# Tuning a minibinder against a Knr4/Smi1-like protein

The target is a Knr4/Smi1-like domain-containing protein from Alphaproteobacteria. Its binding site combines a helical stretch with nearby strands and loops.

Target sequence: MRNLAELNLNDRGKVVERAPPSPEVTSAFEREFKVSLPSEYLGLLMYSNGGHPELDSIAPMGRTDIAKRSVDHFFYLNEDREGPASLWAATKAWRSILSEKQIPIAADGGGNAFVLDMAATPPRVLACIHDEGFALVEMAPSFGEFIDHLEIDPDMI

Starting binder, 87 residues: GRRVSADDLIDFLLWLILQARRGPLNEALVDALLDADRRTEGQSARDRFEALRRVARSYQDDESGSFAQRVLNLIDEVEALDRERRR

The two are predicted to dock like this:
Amino acid sequence: MRNLAELNLNDRGKVVERAPPSPEVTSAFEREFKVSLPSEYLGLLMYSNGGHPELDSIAPMGRTDIAKRSVDHFFYLNEDREGPASLWAATKAWRSILSEKQIPIAADGGGNAFVLDMAATPPRVLACIHDEGFALVEMAPSFGEFIDHLEIDPDMI
Amino acid sequence: GRRVSADDLIDFLLWLILQARRGPLNEALVDALLDADRRTEGQSARDRFEALRRVARSYQDDESGSFAQRVLNLIDEVEALDRERRR
């Protein structure tokens, strides 16, 4: 997985001040939702617990013939179960749409989610697209690949 | 997994709307939608979706008109999902 400093994760342009998730809160989350979060994803949360990546644009599976999607923010994991960017709150909200092996890990700001799919080995990243009937689009074959392919959208320069 | 009710889908819809306001702030419409949800607690799914639509339509000519249209589209998508799940 790339150097995470390259992402320049921030809270609305400011330093992310949230502490990394404790082992206790991580275990509680995994127990509640009956999942085992991959080490690369936990590594992101340990580096920066949520936030907006300045490298935010990714093409599904690297395909240049499909529209890129953007990450607005990664959800944070701590004791806050109710905040709008809380991983707890997002997971609870998306349970009516996603399978039990699927955890929403980031929002795109438009009502869609990036989803960690733990039914796959290794876990993969999907996007769930609300205005296409909540269709699932494969974004990357692993969380590490998802992070490695985040870029600045050249059309935004 | 757990059986999903229409009320669960309405809660999800409201959460999506709250996430969308992390962009341009649309507080008046959001507050009105939350109020309509509270006022319709215990009513049928059809009546609850219609109440939310009525609120969003009332903001179509407001400064938040484009957000109101996105809310209407979300309501339609979630109601369609509710209909597909019913038996």
């Amino acid at each position: 997985m790339r150097n995470l400093a390259e992402l320049n994760l921030n809270d609305r342009g400011k330093v992310v001040e949230r502490a990394p998730p404790s082992p206790e809160v991580t275990s509680a989350f995994e127990r509640e939702f009956k999942v085992s979060l991959p080490s690369e994803y936990l590594g992101l949360l340990m580096y920066s617990n949520g936030g907006h990546p300045e490298l935010d644009s990714i093409a599904p599976m690297g395909r240049t013939d499909i529209a890129k999607r953007s990450v607005d923010h990664f959800f944070y994991l701590n004791e806050d179960r109710e905040g709008p960017a809380s991983l707890w709150a997002a997971t609870k909200a998306w349970r009516s749409i996603l399978s039990e092996k699927q955890i929403p890990i980031a929002a795109d700001g438009g009502g869609n989610a990036f989803v960690l799919d733990m039914a796959a080995t290794p876990p993969r990243v999907l996007a769930c697209i609300h205005d296409e009937g909540f269709a699932l689009v494969e974004m990357a074959p692993s969380f590490g690949e998802f992070i490695d392919h985040l870029e600045i959208d050249p059309d935004m320069i | 997994g757990r059986r999903v009710s229409a009320d669960d889908l309405i809660d999800f819809l409201l959460w999506l709307i709250l996430q969308a306001r992390r962009g341009p702030l649309n507080e008046a419409l959001v507050d009105a939608l939350l109020d309509a949800d509270r006022r319709t607690e215990g009513q049928s799914a059809r009546d609850r979706f219609e109440a939310l639509r009525r609120v969003a339509r009332s903001y179509q000519d407001d400064e938040s008109g484009s957000f109101a249209q996105r809310v209407l589209n979300l309501i339609d998508e979630v109601e369609a999902l509710d209909r597909e799940r019913r038996r």

The binder meets the site mainly through helices 1 and 4. Each mutant is built on, and compared with, the best design so far, called the reference. All structures and binding outcomes here are computed, and none has been tested experimentally.

## 1. Is E77R predicted to improve binding?

No, it is a regression. The binder's E77, on helix 4, rests against target H130 and D131, whereas the mutant finds no reliable pose. Arginine may be too long here, or its charge unsuitable.

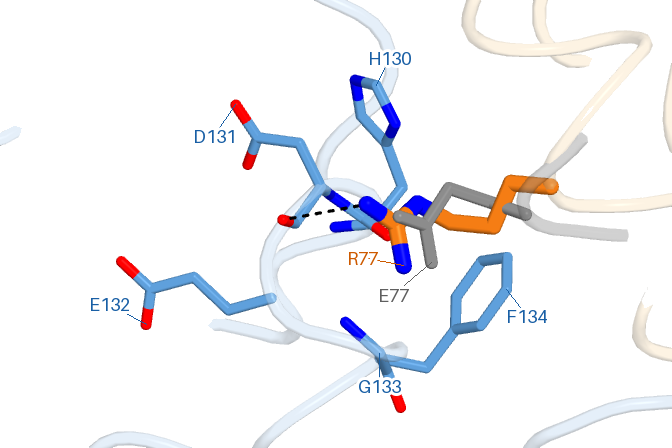
E77R beside target residues H130 to F134, with the old side chain gray, the new one orange and the target blue. Here and below, any dashes link polar atoms that lie close in one sampled model; the text counts only contacts that most of the models share.

## 2. Does R22T compromise predicted binding?

No, it roughly matches the reference. Neither arginine nor threonine at this binder loop position keeps a steady hold on the target.

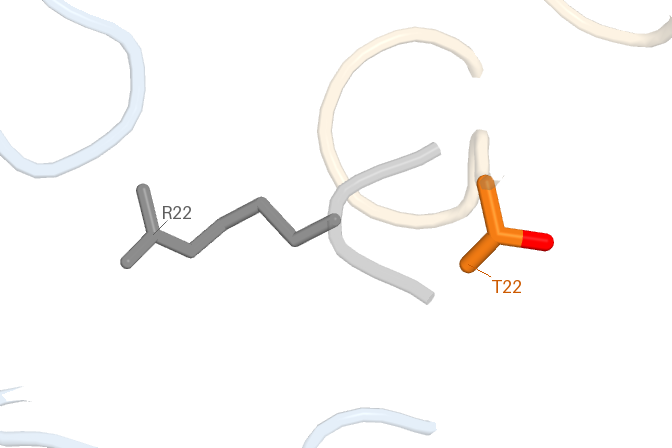
R22T, with the old binder overlaid on the new pose and no target residue close enough to draw.

## 3. Is the R70L mutant modelled to bind more tightly?

Yes, far more tightly, and it becomes the reference. On helix 4, arginine hydrogen-bonds to the backbone of target G110, while leucine only grazes target H130. These contacts alone don't explain the gain.

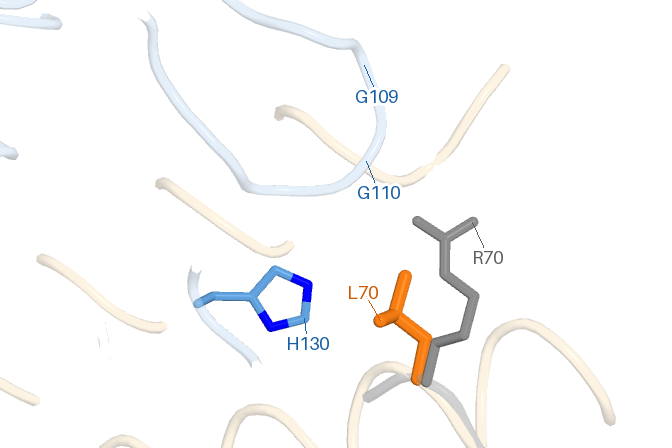
R70L with target G109, G110 and H130.

## 4. After G1P, is the binder expected to bind more or less avidly?

Apparently neither. The binder's first residue makes no lasting target contact as glycine or proline.

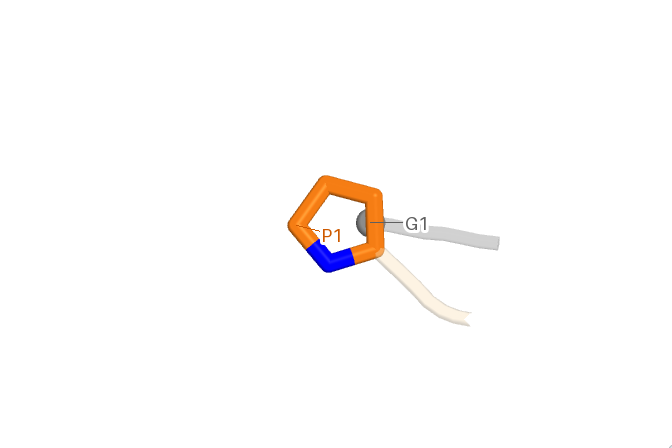
G1P, with no target residue within drawing range.

## 5. Is the target predicted to be bound less tightly after R22K+L81Y?

No, more tightly, and both substitutions carry forward. In the reference, loop residue R22 now hydrogen-bonds to the backbone of target G109, which lysine only brushes. On helix 4, tyrosine keeps leucine's contact with target F134 and also reaches I97. The wider hydrophobic contact may help, but neither substitution is tested alone.

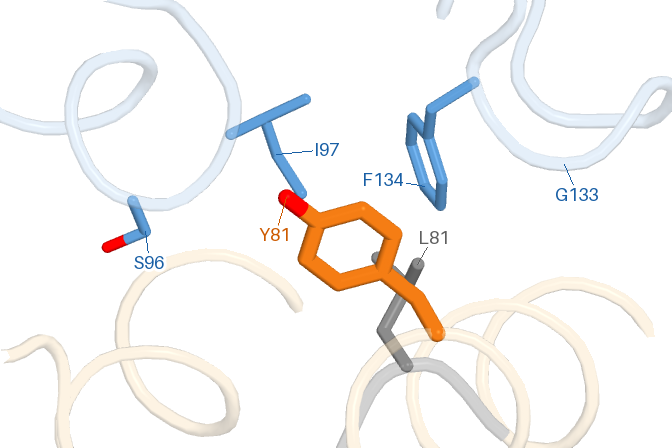
L81Y with target S96, I97, G133 and F134.

## 6. Does E77S represent a computed improvement in binding?

Yes, a large one, making this mutant the reference. Glutamate hydrogen-bonds to target H130 and lies against H130 and D131. Serine hydrogen-bonds to both the side chain and backbone of H130, and trades the D131 contact for F134.

Elsewhere, binder K22 gains a salt bridge with target D72, and binder L70 settles against G110. A small polar residue plausibly lets the helix sit closer while removing a negative charge beside D131.

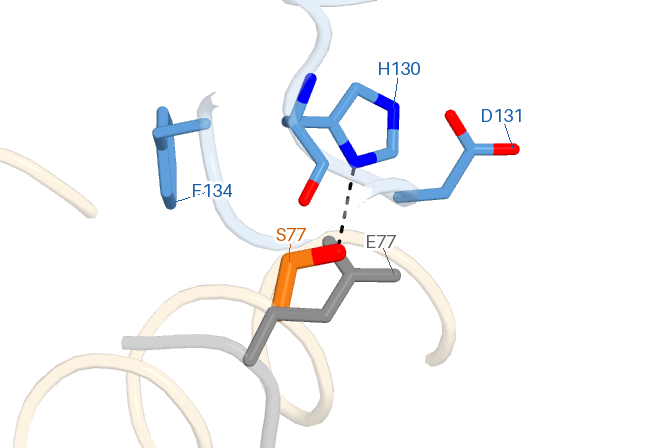
E77S with target H130, D131 and F134.

## 7. Does G1P compromise this reference's predicted binding?

No, the two are about level. As before, neither residue at the binder's tip steadily engages the target.

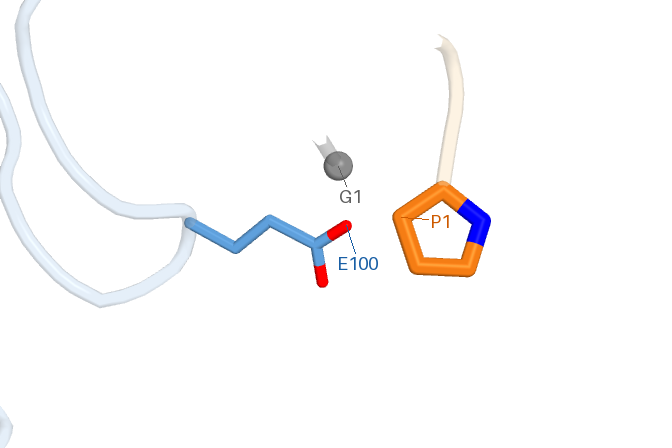
G1P with target E100.

## 8. Is L9I+L70R expected to bind more tightly?

No, less tightly. On helix 1, L9 skims target S96 and I97, and isoleucine skims only S96. Arginine at 70 loses leucine's packing on target G110 and forms no steady replacement. Mutant 3 makes L70R the likelier culprit, though L9I may contribute.

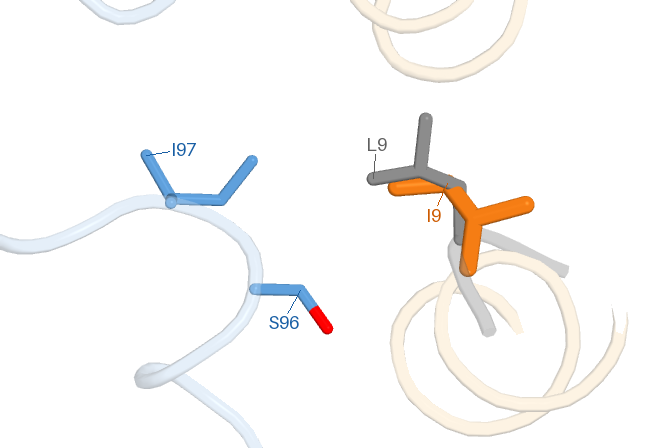
L9I with target S96 and I97.

## 9. After W15L, is modelled binding more or less avid?

It looks unchanged, and tryptophan stays. On helix 1, W15 covers target F75, A89, A90, A93 and W94, while leucine touches P84, A89 and A93. Binder F12 loses S96 and L16 loses G111, but binder L18 and Q19 pick up target P84, which may compensate.

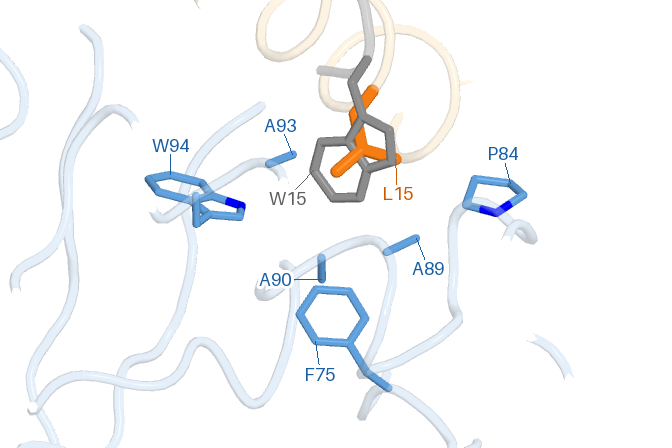
W15L with target F75, P84, A89, A90, A93 and W94.

## 10. Is the target predicted to be held less tightly after F12I?

Yes, far less tightly. The binder's F12, on helix 1, spans target A93, W94, S96, I97 and F134. Isoleucine loses S96 and F134, suggesting that a smaller, branched hydrophobe cannot cover this patch as the flat ring does.

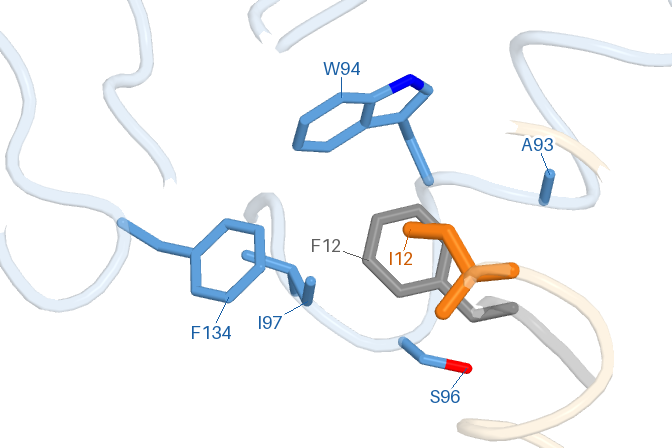
F12I with target A93, W94, S96, I97 and F134.

## 11. Does L74K improve predicted binding?

No, it is a large regression. On helix 4, leucine's packing against target H130 gives way to a hydrogen bond from lysine to the G110 backbone. Binder F12, W15 and L70 also lose contact with S96, F75 and G110, respectively. One new bond probably cannot repay the lost packing and the cost of partly burying a charge.

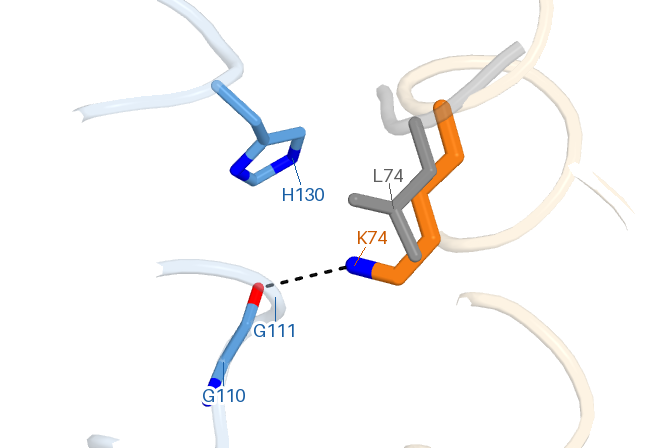
L74K with target G110, G111 and H130.

## 12. Does F12W+S77F compromise computed binding?

Yes, severely. The reference has F12 on the target's hydrophobic patch and S77 bonded to target H130, but the mutant has no trustworthy pose. Both side chains grow, so crowding is plausible, although the blame cannot be divided.

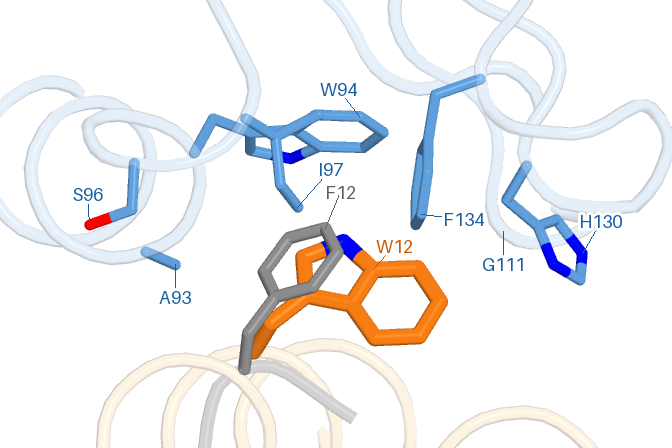
F12W with target A93, W94, S96, I97, G111, H130 and F134.

## 13. Is the F12K mutant expected to bind more tightly?

No, far less tightly. Lysine retains target W94 and I97 but gives up A93, S96 and F134. A slender, charged side chain seems a poor match for this largely nonpolar surface.

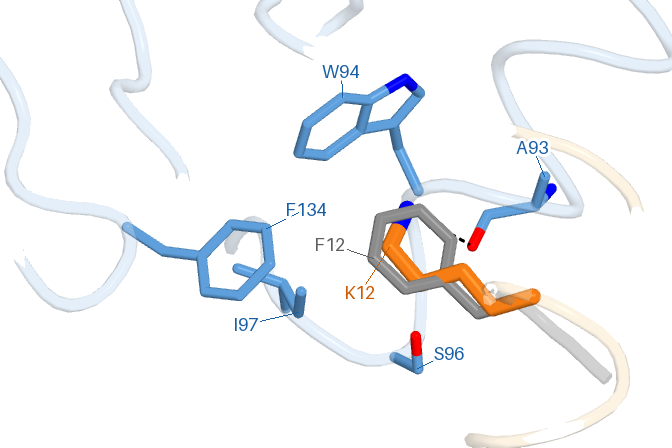
F12K with target A93, W94, S96, I97 and F134.

## 14. After L16F+N73E, is predicted binding more or less avid?

Less avid, it seems. On helix 1, L16 touches target W94 and G111, while phenylalanine keeps only G111. Binder position 73, on helix 4, just grazes H130 either way. Binder Q19 gains a hydrogen bond to target H73 and contact with P84, but F12 slips off S96 and I97. The larger ring may displace helix 1, though N73E could also matter.

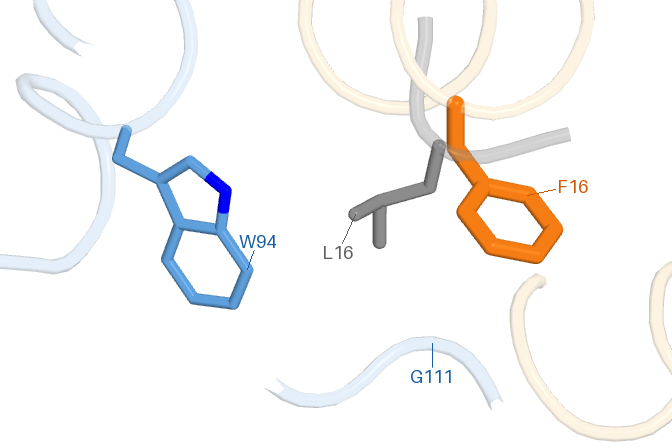
L16F with target W94 and G111.

## 15. Is the target modelled to be bound less tightly after V4Y+S77A?

Yes, less tightly. At binder loop position 4, tyrosine adds target R95 to valine's S96 contact, while binder F12 loses S96. Alanine at 77 still touches H130 and F134 but lacks both hydrogen bonds to H130. That points to serine's hydroxyl, without ruling out V4Y.

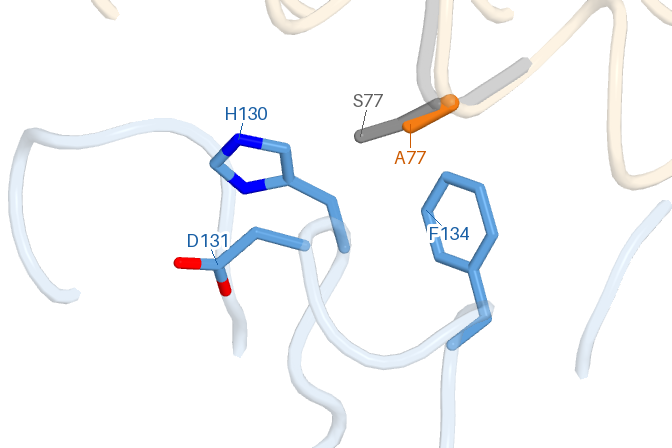
S77A with target H130, D131 and F134.

## 16. Is A20Q a predicted improvement in binding?

No, it is neither better nor worse, and alanine stays. On helix 1, A20 hardly reaches target G109, whereas glutamine hydrogen-bonds to the backbones of G110 and G111. Binder W15 loses F75 and L70 loses G110, perhaps cancelling the benefit.

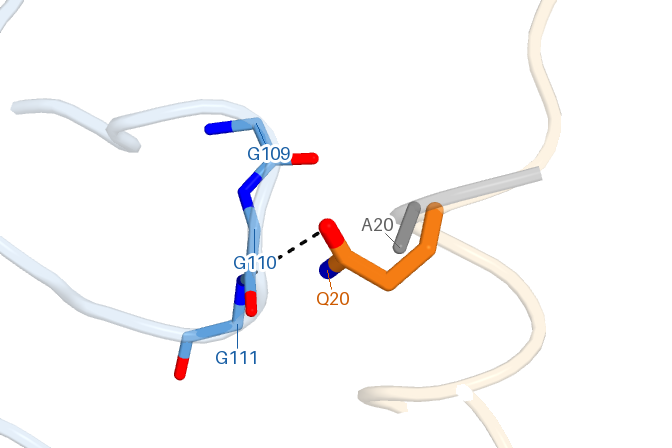
A20Q with target G109, G110 and G111.

## What this target wants

The best design is mutant 6, carrying R22K+R70L+E77S+L81Y. It has a confidently modelled interface and is predicted to bind far better than the start.

Final sequence: GRRVSADDLIDFLLWLILQARKGPLNEALVDALLDADRRTEGQSARDRFEALRRVARSYQDDESGSFAQLVLNLIDSVEAYDRERRR

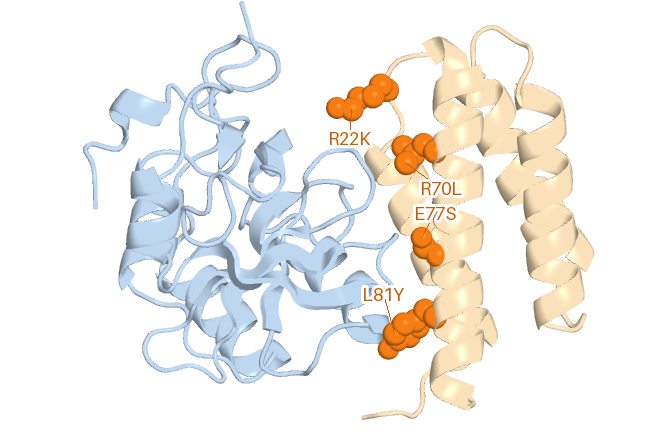
The final complex, with the target pale blue, the binder pale orange and the side chains that differ from the start as orange spheres.

On binder helix 1, the predictions favor phenylalanine at 12, spanning the target's A93, W94, I97 and F134. Leucine at 16 is worth keeping against W94 and G111, while position 15 accepts tryptophan or leucine.

On helix 4, they favor leucines at 70 and 74, against target G110 and H130, and a small hydrogen-bonding serine at 77 beside H130. Binder V78 and Y81 cover target F134, with Y81 also reaching I97, and loop residue K22 pairs with target D72. Y81 and K22 are supported only as a pair.

The predictions argue against isoleucine or lysine at 12, charged residues at 70, 74 or 77, and enlarging 12 and 77 together. They also give no reason to add hydrogen bonds to the target's glycine loop at the expense of existing packing.